The target is dihydroxyacetone kinase subunit L from Pseudomonadota.

Target sequence: MNTALILASIAAVQHDILSHESEIESLDRAIGDGDHFINVRRGCEVLVALSPSLQDAPPSIALQKIGLKLLGTIGGASGPLISSFFLAMGKSFEGIDEPDRRQFATAFAAGVEAIKSRGKADVGEKTMLDVLIPASRLLSRMTDEGAGLPELCAQMHEEAQRNMLATKDMIATKGRAYFLGERALGHIDPGCKTCEVAIGAVCKTVLQEVTV

Starting minibinder: NLDFDNLTLLQLQALAVILLAVSMGGNRAMDDGDDFDEDDFDLEDFGIDDEFYDEHKDFLAEIGDNVEEVAEEYGFDDKQLKLLKKILKKYRDR

The predicted pose of the binder on its target:
């Protein structure tokens, strides 16, 4: 995973998030604050605008600049959590110009752990961690097993979809959805849908760069 | 003035520690209205202590001299700017 692939992934995530606007906004209207899609869109726009200034940076520096830029861009409690993800990934790449697949899996796990630690949450609480924690565990396990990239990417996206859908059966412990109680049942967590879309976009981007 | 495009890795990491604390503290201030009490917010949980300040003293002073520019660069509102000033002032007078 080098800086060029990181920047291509950001562009792909922006594209796919925009193509899911209606679905994400509908989910946020059901159980959220109504500002989730707007915040994610703004974050994507800022990162795409930042991309030219990052193209010559090592992955560690690029990811940390991405994390810093998102702190004020993504409002609410999610901003510092998403920022912490990128800051931790970047720190994990310190001194590494061309991270390999195992180094990426380690960095991703550090990023997810940073969200978990700062947010004081775990799986089953109806947050983006319901997608990200299982994704991190699957990535680490399949990387340790030496899985081929097409199989890894397919299973990563399927795992994200499965866990995103499972949030319908959860009651939230945080945010506005917490005050809904049982009324949150039957509704997908909008943060989990966003993470599922992002994982799919990254997987598609990674496969395109390897195949070419 | 700060050159945000050419920060060293050490400077980026110090800035990240400070701005993350501001972001999370700013969210708490919004929940409590304008009545923020810094005693309810433990900077040491973010690694902001005497050792951090001593290690990054010159850079933190430079941030303090350019606090409005930092807030504008990273999209902080007036409440977050106020918190940034308080954090930097707390350790400056040591």
């Amino acid at each position: 995973m080098n800086t060029a692939l990181i920047l291509a992934s950001i562009a792909a995530v922006q594209h796919d998030i925009l193509s899911h606007e209606s679905e994400i906004e509908s989910l946020d209207r059901a159980i959220g604050d109504g500002d989730h899609f707007i915040n994610v869109r703004r974050g994507c726009e800022v990162l795409v605008a930042l991309s030219p200034s990052l193209q010559d940076a090592p992955p560690s520096i690029a990811l940390q600049k991405i994390g810093l830029k998102l702190l004020g861009t993504i409002g609410g409690a999610s901003g510092p959590l998403i920022s912490s993800f990128f800051l931790a990934m970047g720190k994990s790449f310190e001194g590494i110009d061309e991270p390999d697949r195992r180094q990426f899996a380690t960095a991703f796990a550090a990023g997810v752990e940073a969200i978990k630690s700062r947010g004081k949450a775990d799986v089953g609480e109806k947050t983006m961690l319901d997608v990200l924690i299982p994704a991190s565990r699957l990535l680490s396990r399949m990387t340790d097993e030496g899985a081929g990239l097409p199989e890894l990417c397919a299973q990563m996206h399927e795992e994200a979809q499965r866990n995103m859908l499972a949030t319908k059966d959860m009651i939230a412990t945080k945010g506005r959805a917490y005050f809904l109680g049982e009324r949150a049942l039957g509704h997908i967590d909008p943060g989990c849908k966003t993470c599922e879309v992002a994982i799919g976009a990254v997987c598609k981007t990674v496969l395109q760069e390897v195949t070419v | 003035n700060l050159d945000f495009d050419n920060l060293t890795l050490l400077q980026l990491q110090a800035l990240a520690v400070i701005l993350l604390a501001v972001s999370m503290g700013g969210n708490r201030a919004m929940d409590d209205g304008d009545d923020f009490d810094e005693d309810d917010f433990d900077l040491e949980d973010f690694g902001i202590d005497d050792e951090f300040y001593d290690e990054h003293k010159d850079f933190l002073a430079e941030i303090g001299d350019n606090v409005e520019e930092v807030a504008e660069e990273y999209g902080f509102d007036d409440k977050q700017l106020k918190l940034l000033k308080k954090i930097l002032k707390k350790y400056r007078d040591r």

Every structure and binding outcome here is computed, not measured.

Design 1 makes the mutation S23Y in the binder's first helix, where the serine only grazes target L71 and P80. What is the binding outcome?

Prediction: A large reduction. The tyrosine rests against target L71, but binder A16 loses target L68, and binder E73 loses its bonds to target K69. The ring is probably too bulky here and displaces other parts of the binder. The starting design remains the current lead.

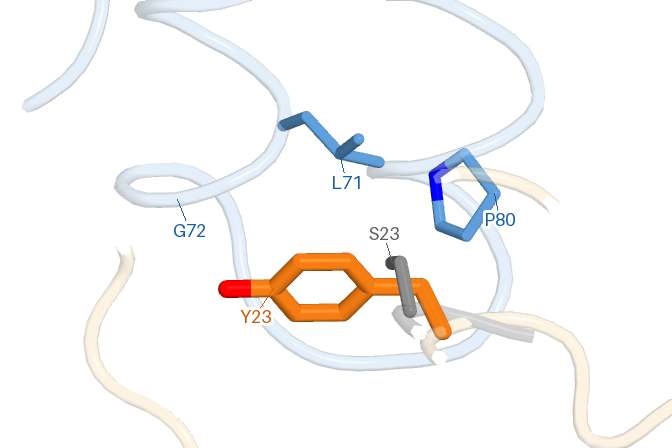
S23Y beside target L71, G72 and P80, with the old side chain gray, the new one orange and target residues blue. In every panel, a dashed line is a polar contact in that particular model; the text follows the consensus of the predictions, so the two can differ.

Design 2 tries Y74L in the second helix. The tyrosine lies against target L68 and K69 and shares a backbone hydrogen bond with G72. In the model, does the mutation tighten or loosen the complex?

Prediction: It loosens it greatly. The binder has no reliable placement, so new contacts cannot be read. Leucine is hydrophobic too, but may lack the reach and flat face of the ring.

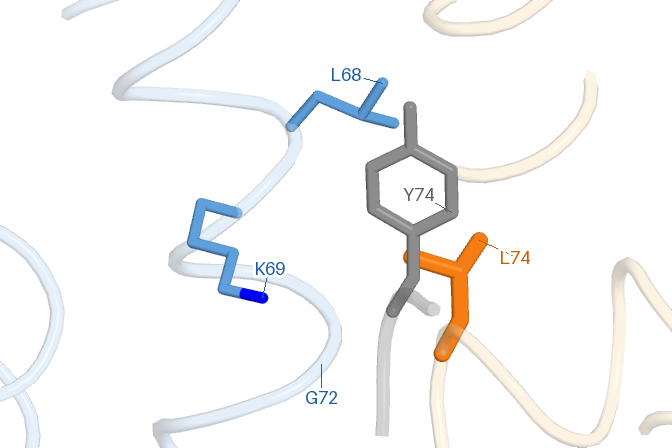
Y74L with target L68, K69 and G72.

Design 3 introduces F76I in the loop after the second helix, where the phenylalanine covers target L71 and G72. True or false: compared with the current lead, binding changes very little?

Prediction: False; binding deteriorates. The binder sits differently, with the isoleucine against target G72 and T73 and away from L71. A shorter, branched side chain seems a poor substitute for a ring over this patch.

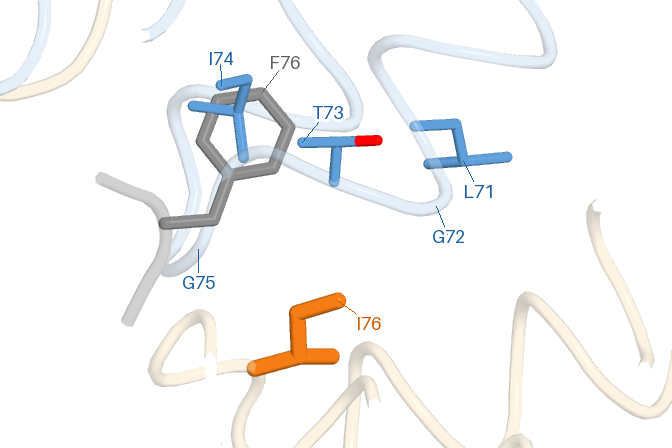
F76I with target L71 through G75, the old binder overlaid on the new pose.

Design 4 combines F46M+E73L. Loop residue F46 leans on target R118, while E73, in the second helix, forms a salt bridge and a backbone hydrogen bond with target K69. Statement: the pair would impair recognition of the target. True?

Prediction: True, recognition suffers. The methionine still meets target R118, but the leucine finds no lasting partner. Binder L12 and S23 gain contacts while Y74 and F76 give some up. Losing the ring, the charge or both could be responsible.

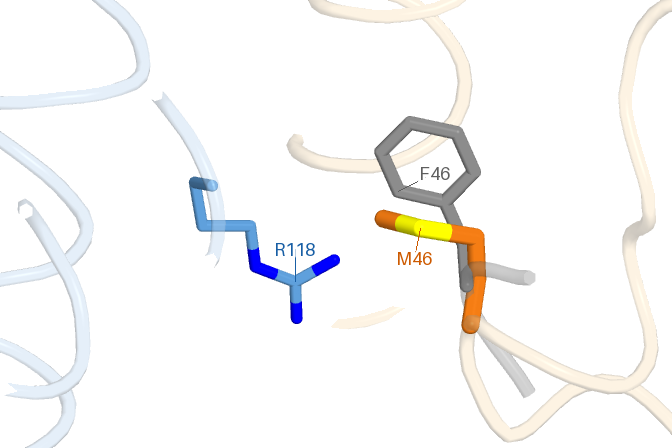
F46M beside target R118.

Design 5 makes L15I in the first helix, where the leucine sits against target L68. What happens to binding?

Prediction: No meaningful shift, and the current lead stays. The isoleucine only brushes target L68, and binder E73 and Y74 both let go of target K69. This suggests that neither a snug fit at position 15 nor the K69 contacts are essential.

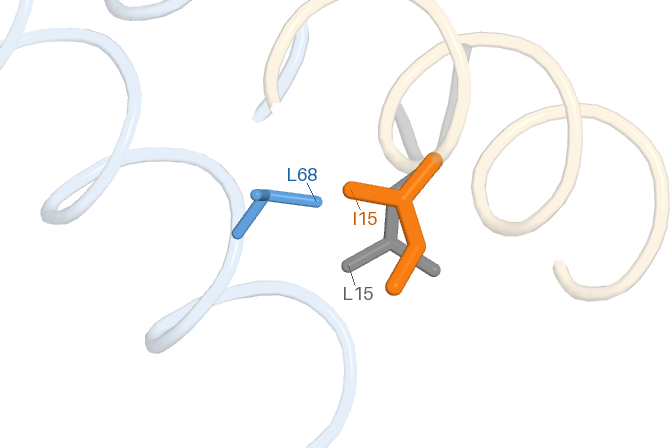
L15I beside target L68.

Design 6 tests N27R in the first helix. The asparagine hydrogen-bonds to the backbone of target G76, in a loop. Does the modelled complex become tighter or looser?

Prediction: Looser. The arginine lies against target A77 without making that hydrogen bond. Binder S23 gains target L71, and binder Y74 loses target K69. A short amide probably meets the loop's backbone at a distance that suits a long side chain poorly.

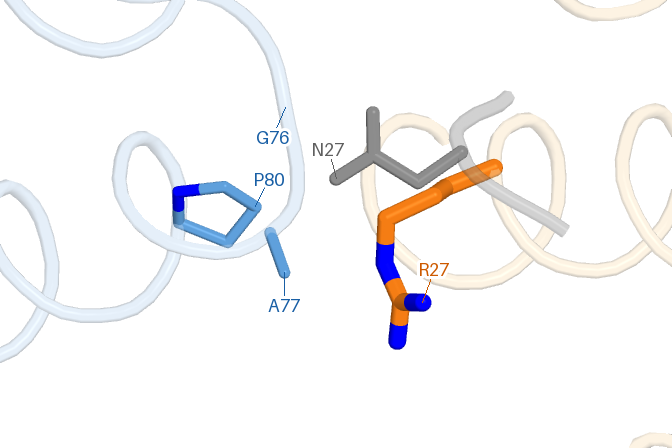
N27R with target G76, A77 and P80.

Design 7 carries A16G in the first helix, where the alanine's methyl group touches target L68 and L87. True or false: this makes little difference to binding?

Prediction: False; binding improves, and A16G is carried forward in the current lead. The glycine hardly reaches either leucine, and binder Y74 loses target K69. However, binder L9 gains target S60 and I61, and binder L12 gains target Q64. Glycine usually destabilizes a helix, but removing the methyl may let this one settle more favorably against the target.

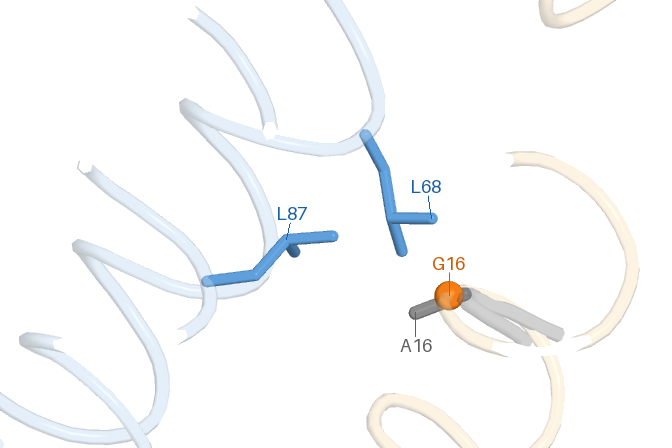
A16G with target L68 and L87.

Design 8 pairs Y74L+F76W. In the current lead, Y74 contacts target L68 and hydrogen-bonds to G72 through the backbone, while F76 covers target L71 and G72. Statement: these mutations would harm recognition. True?

Prediction: True, and severely. The leucine touches only target G72, and the tryptophan just skims L71, so both positions lose hydrophobic contact. Y74L was already very damaging alone in the starting design, which leaves the tryptophan's share uncertain.

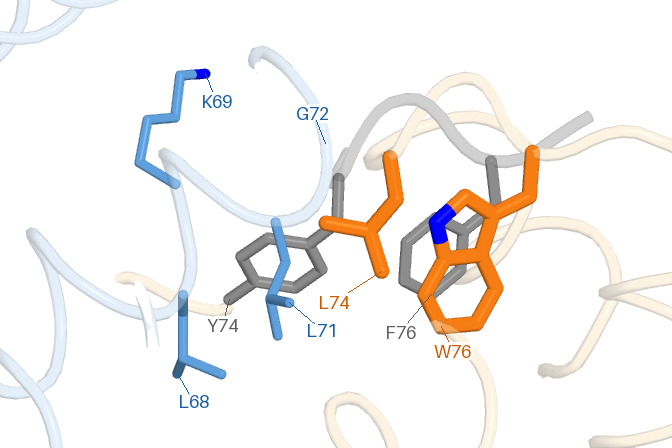
Y74L+F76W with target L68, K69, L71 and G72.

Design 9 makes R92K in the third helix, where the arginine has no consistent contact with the target. What is the effect on binding?

Prediction: A reduction. The lysine keeps the positive charge and likewise stays clear of the target, while binder L12 loses target Q64. The contacts offer no clear explanation for this distant effect.

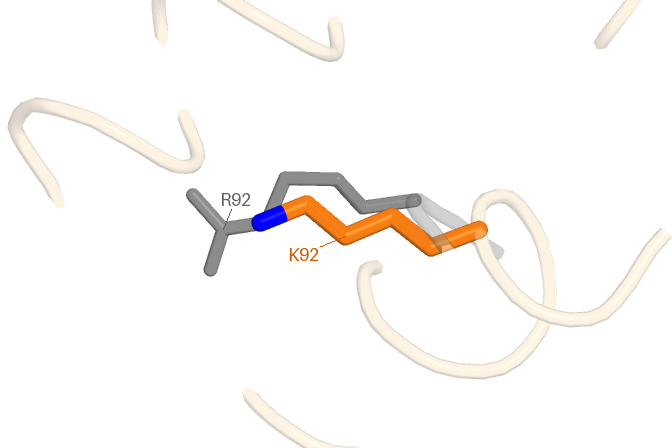
R92K, with no target residue near enough to be drawn.

Design 10 combines Q13K+N27Q, both in the first helix. Q13 lightly touches target Q64, K91 and E94, and N27 hydrogen-bonds to the backbone of target G76. In the model, does the pair tighten or loosen the complex?

Prediction: It loosens it. The lysine forms a salt bridge with target E94, and the glutamine lies against target G76 and A77 without the hydrogen bond. The contacts that binder L9 and L12 gained with A16G disappear. The result fits a preference for asparagine at 27, as N27R suggests, though either mutation could be the cause.

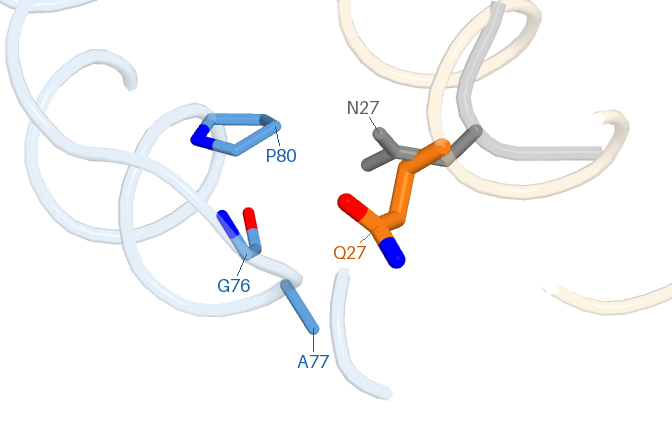
N27Q with target G76, A77 and P80.

Design 11 introduces L20F+F76Y. L20, in the first helix, nestles against target P80 and R118, and loop residue F76 covers target L71 and G72. True or false: binding stays close to that of the current lead?

Prediction: False; binding deteriorates sharply. The new phenylalanine keeps the leucine's partners and adds target L71, whose backbone also hydrogen-bonds to binder S23. The tyrosine retains only target G72, and binder L9, L12 and M24 each lose contact area. The larger side chains may crowd each other around target L71, but their effects cannot be separated.

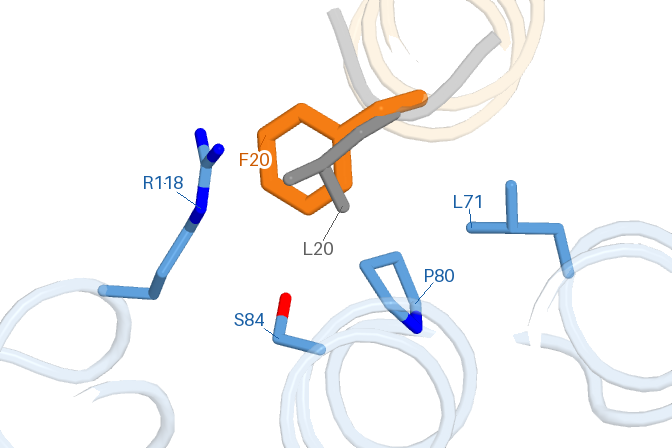
L20F with target L71, P80, S84 and R118.

Design 12 tries F46H, at the loop position whose ring leans on target R118. Statement: this mutation would weaken recognition of the target. True?

Prediction: True, recognition weakens. The histidine makes only glancing contact with target R118, and neighboring binder D45 loses its backbone hydrogen bond to that arginine. Binder L20 gains target L71 and L87, without making up the difference. Phenylalanine's larger, nonpolar ring is probably a better surface for arginine to lie against, which also fits the design containing F46M.

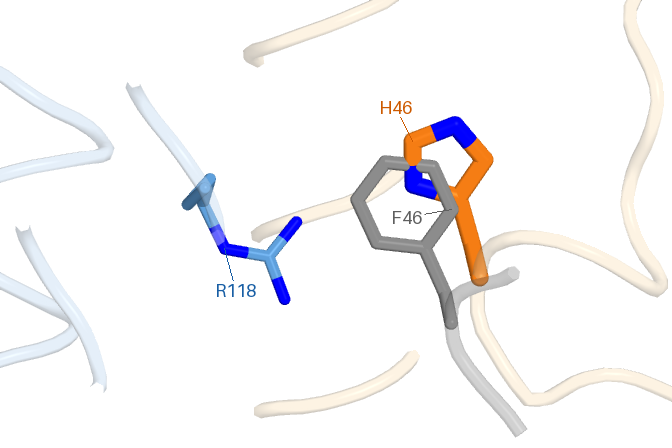
F46H beside target R118.

Design 13 makes L20K, replacing the first-helix leucine that meets target P80 and R118. What is the binding outcome?

Prediction: A large reduction. The lysine holds no stable contact with the target. Binder Y74 regains target K69, but binder L9 loses target S60 and I61, and binder D45 loses its bond to target R118. A positive charge is likely unwelcome in a largely hydrophobic spot next to an arginine.

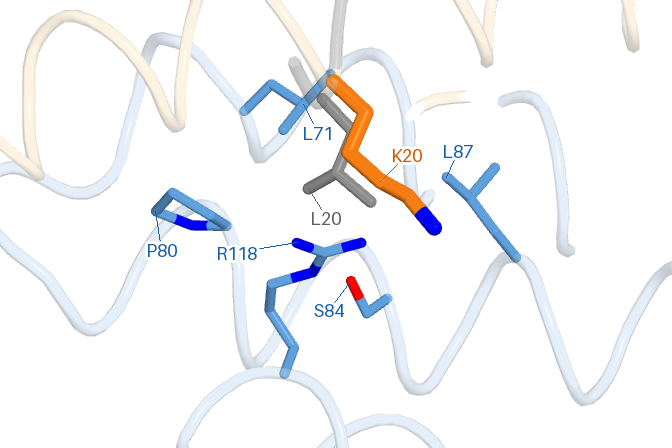
L20K with target L71, P80, S84, L87 and R118.

Design 14 tests Y74E in the second helix, where the tyrosine contacts target L68 and shares a backbone hydrogen bond with G72. Is the modelled complex tightened or loosened?

Prediction: It is loosened. The binder adopts another pose, in which the glutamate forms a salt bridge with target R42. As with Y74L, the original arrangement does not hold, suggesting that the aromatic ring helps anchor it.

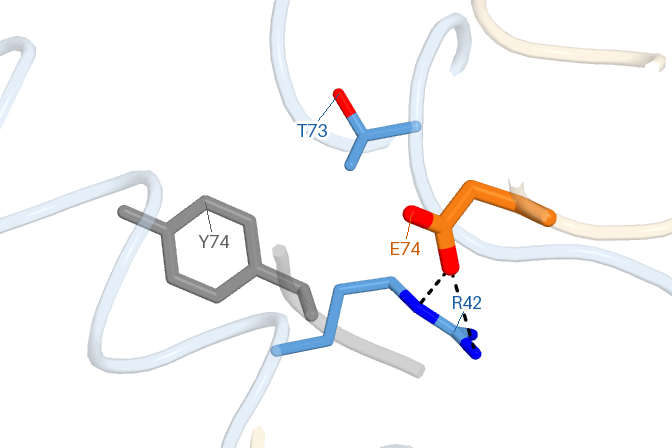
Y74E with target R42 and T73, the old binder overlaid on the new pose.

Design 15 combines two loop mutations, I48L+G75D. I48 has no regular partner on the target, and G75 only grazes target G72. True or false: the pair has little effect on binding?

Prediction: False; binding improves, and both mutations join A16G in the current lead. The leucine stays off the target, the aspartate brushes target K69, G72 and T73, and binder Y74 loses its backbone hydrogen bond to target G72. A negative charge near K69 could help, although no salt bridge appears. The contacts do not account for the gain, and neither mutation is tested alone.

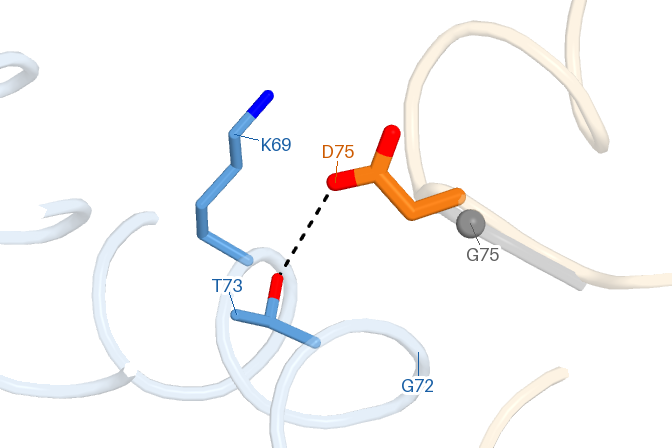
G75D with target K69, G72 and T73.

Design 16 carries L9R in the first helix, where the leucine rests against target S60, I61 and E94. Statement: the mutation would impair recognition of the target. True?

Prediction: True, recognition is greatly impaired. The arginine keeps target I61 and forms a salt bridge with E94, but leaves S60, and binder L12 loses target L68. An exposed ion pair probably cannot repay the disturbance to the hydrophobic fit.

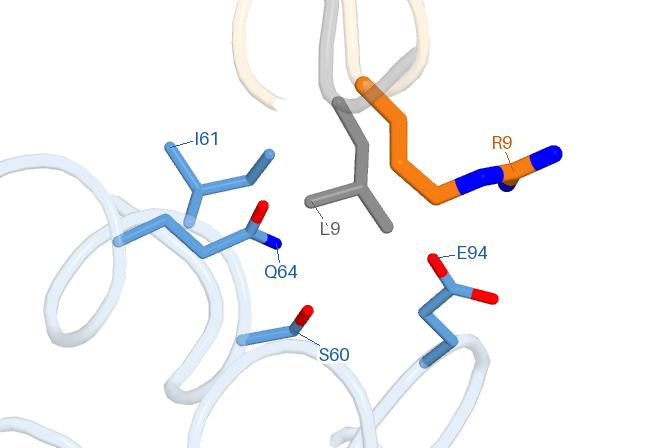
L9R with target S60, I61, Q64 and E94.

The best design overall is design 15, carrying A16G+I48L+G75D. It has a confidently modelled interface and is predicted to bind far better than the starting design.

Final sequence: NLDFDNLTLLQLQALGVILLAVSMGGNRAMDDGDDFDEDDFDLEDFGLDDEFYDEHKDFLAEIGDNVEEVAEEYDFDDKQLKLLKKILKKYRDR

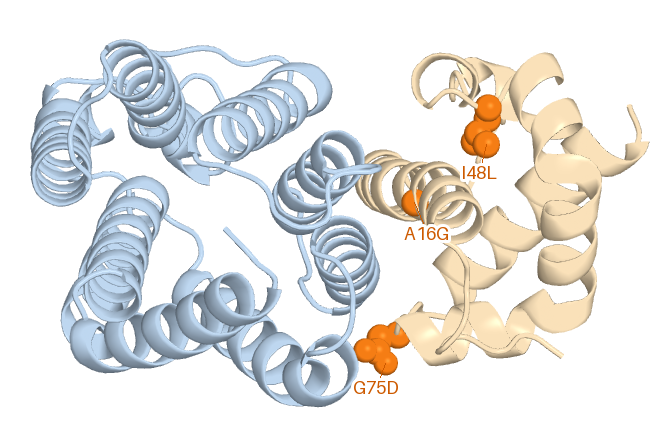
The final complex, with the target pale blue, the binder pale orange and the mutated side chains as orange spheres.

For this target, the predictions favor a binder helix with a closely fitted hydrophobic face. Binder L9, L12 and L15 cover the target surface from S60 to L68, while binder L20 and M24 meet target P80. Leucine is preferred at 9 and 20, and position 15 tolerates isoleucine. Small residues suit the positions between them: glycine at 16 and serine at 23. At 27, asparagine supplies a hydrogen bond to the backbone of target G76.

Around that helix, the predictions favor aromatic side chains on the binder: Y74 against target L68, F76 over target L71 and G72, and F46 against target R118. Leucine at 48 and aspartate at 75 are supported only as a pair, and arginine is preferred to lysine at 92 for unclear reasons.

The changes to avoid are bulk at 23, longer side chains at 27, positive charge at 9 or 20, and replacement of the three rings. New salt bridges to target E94 or R42 appear only in designs predicted to bind less well, so preserving the hydrophobic fit looks more valuable than adding an ion pair.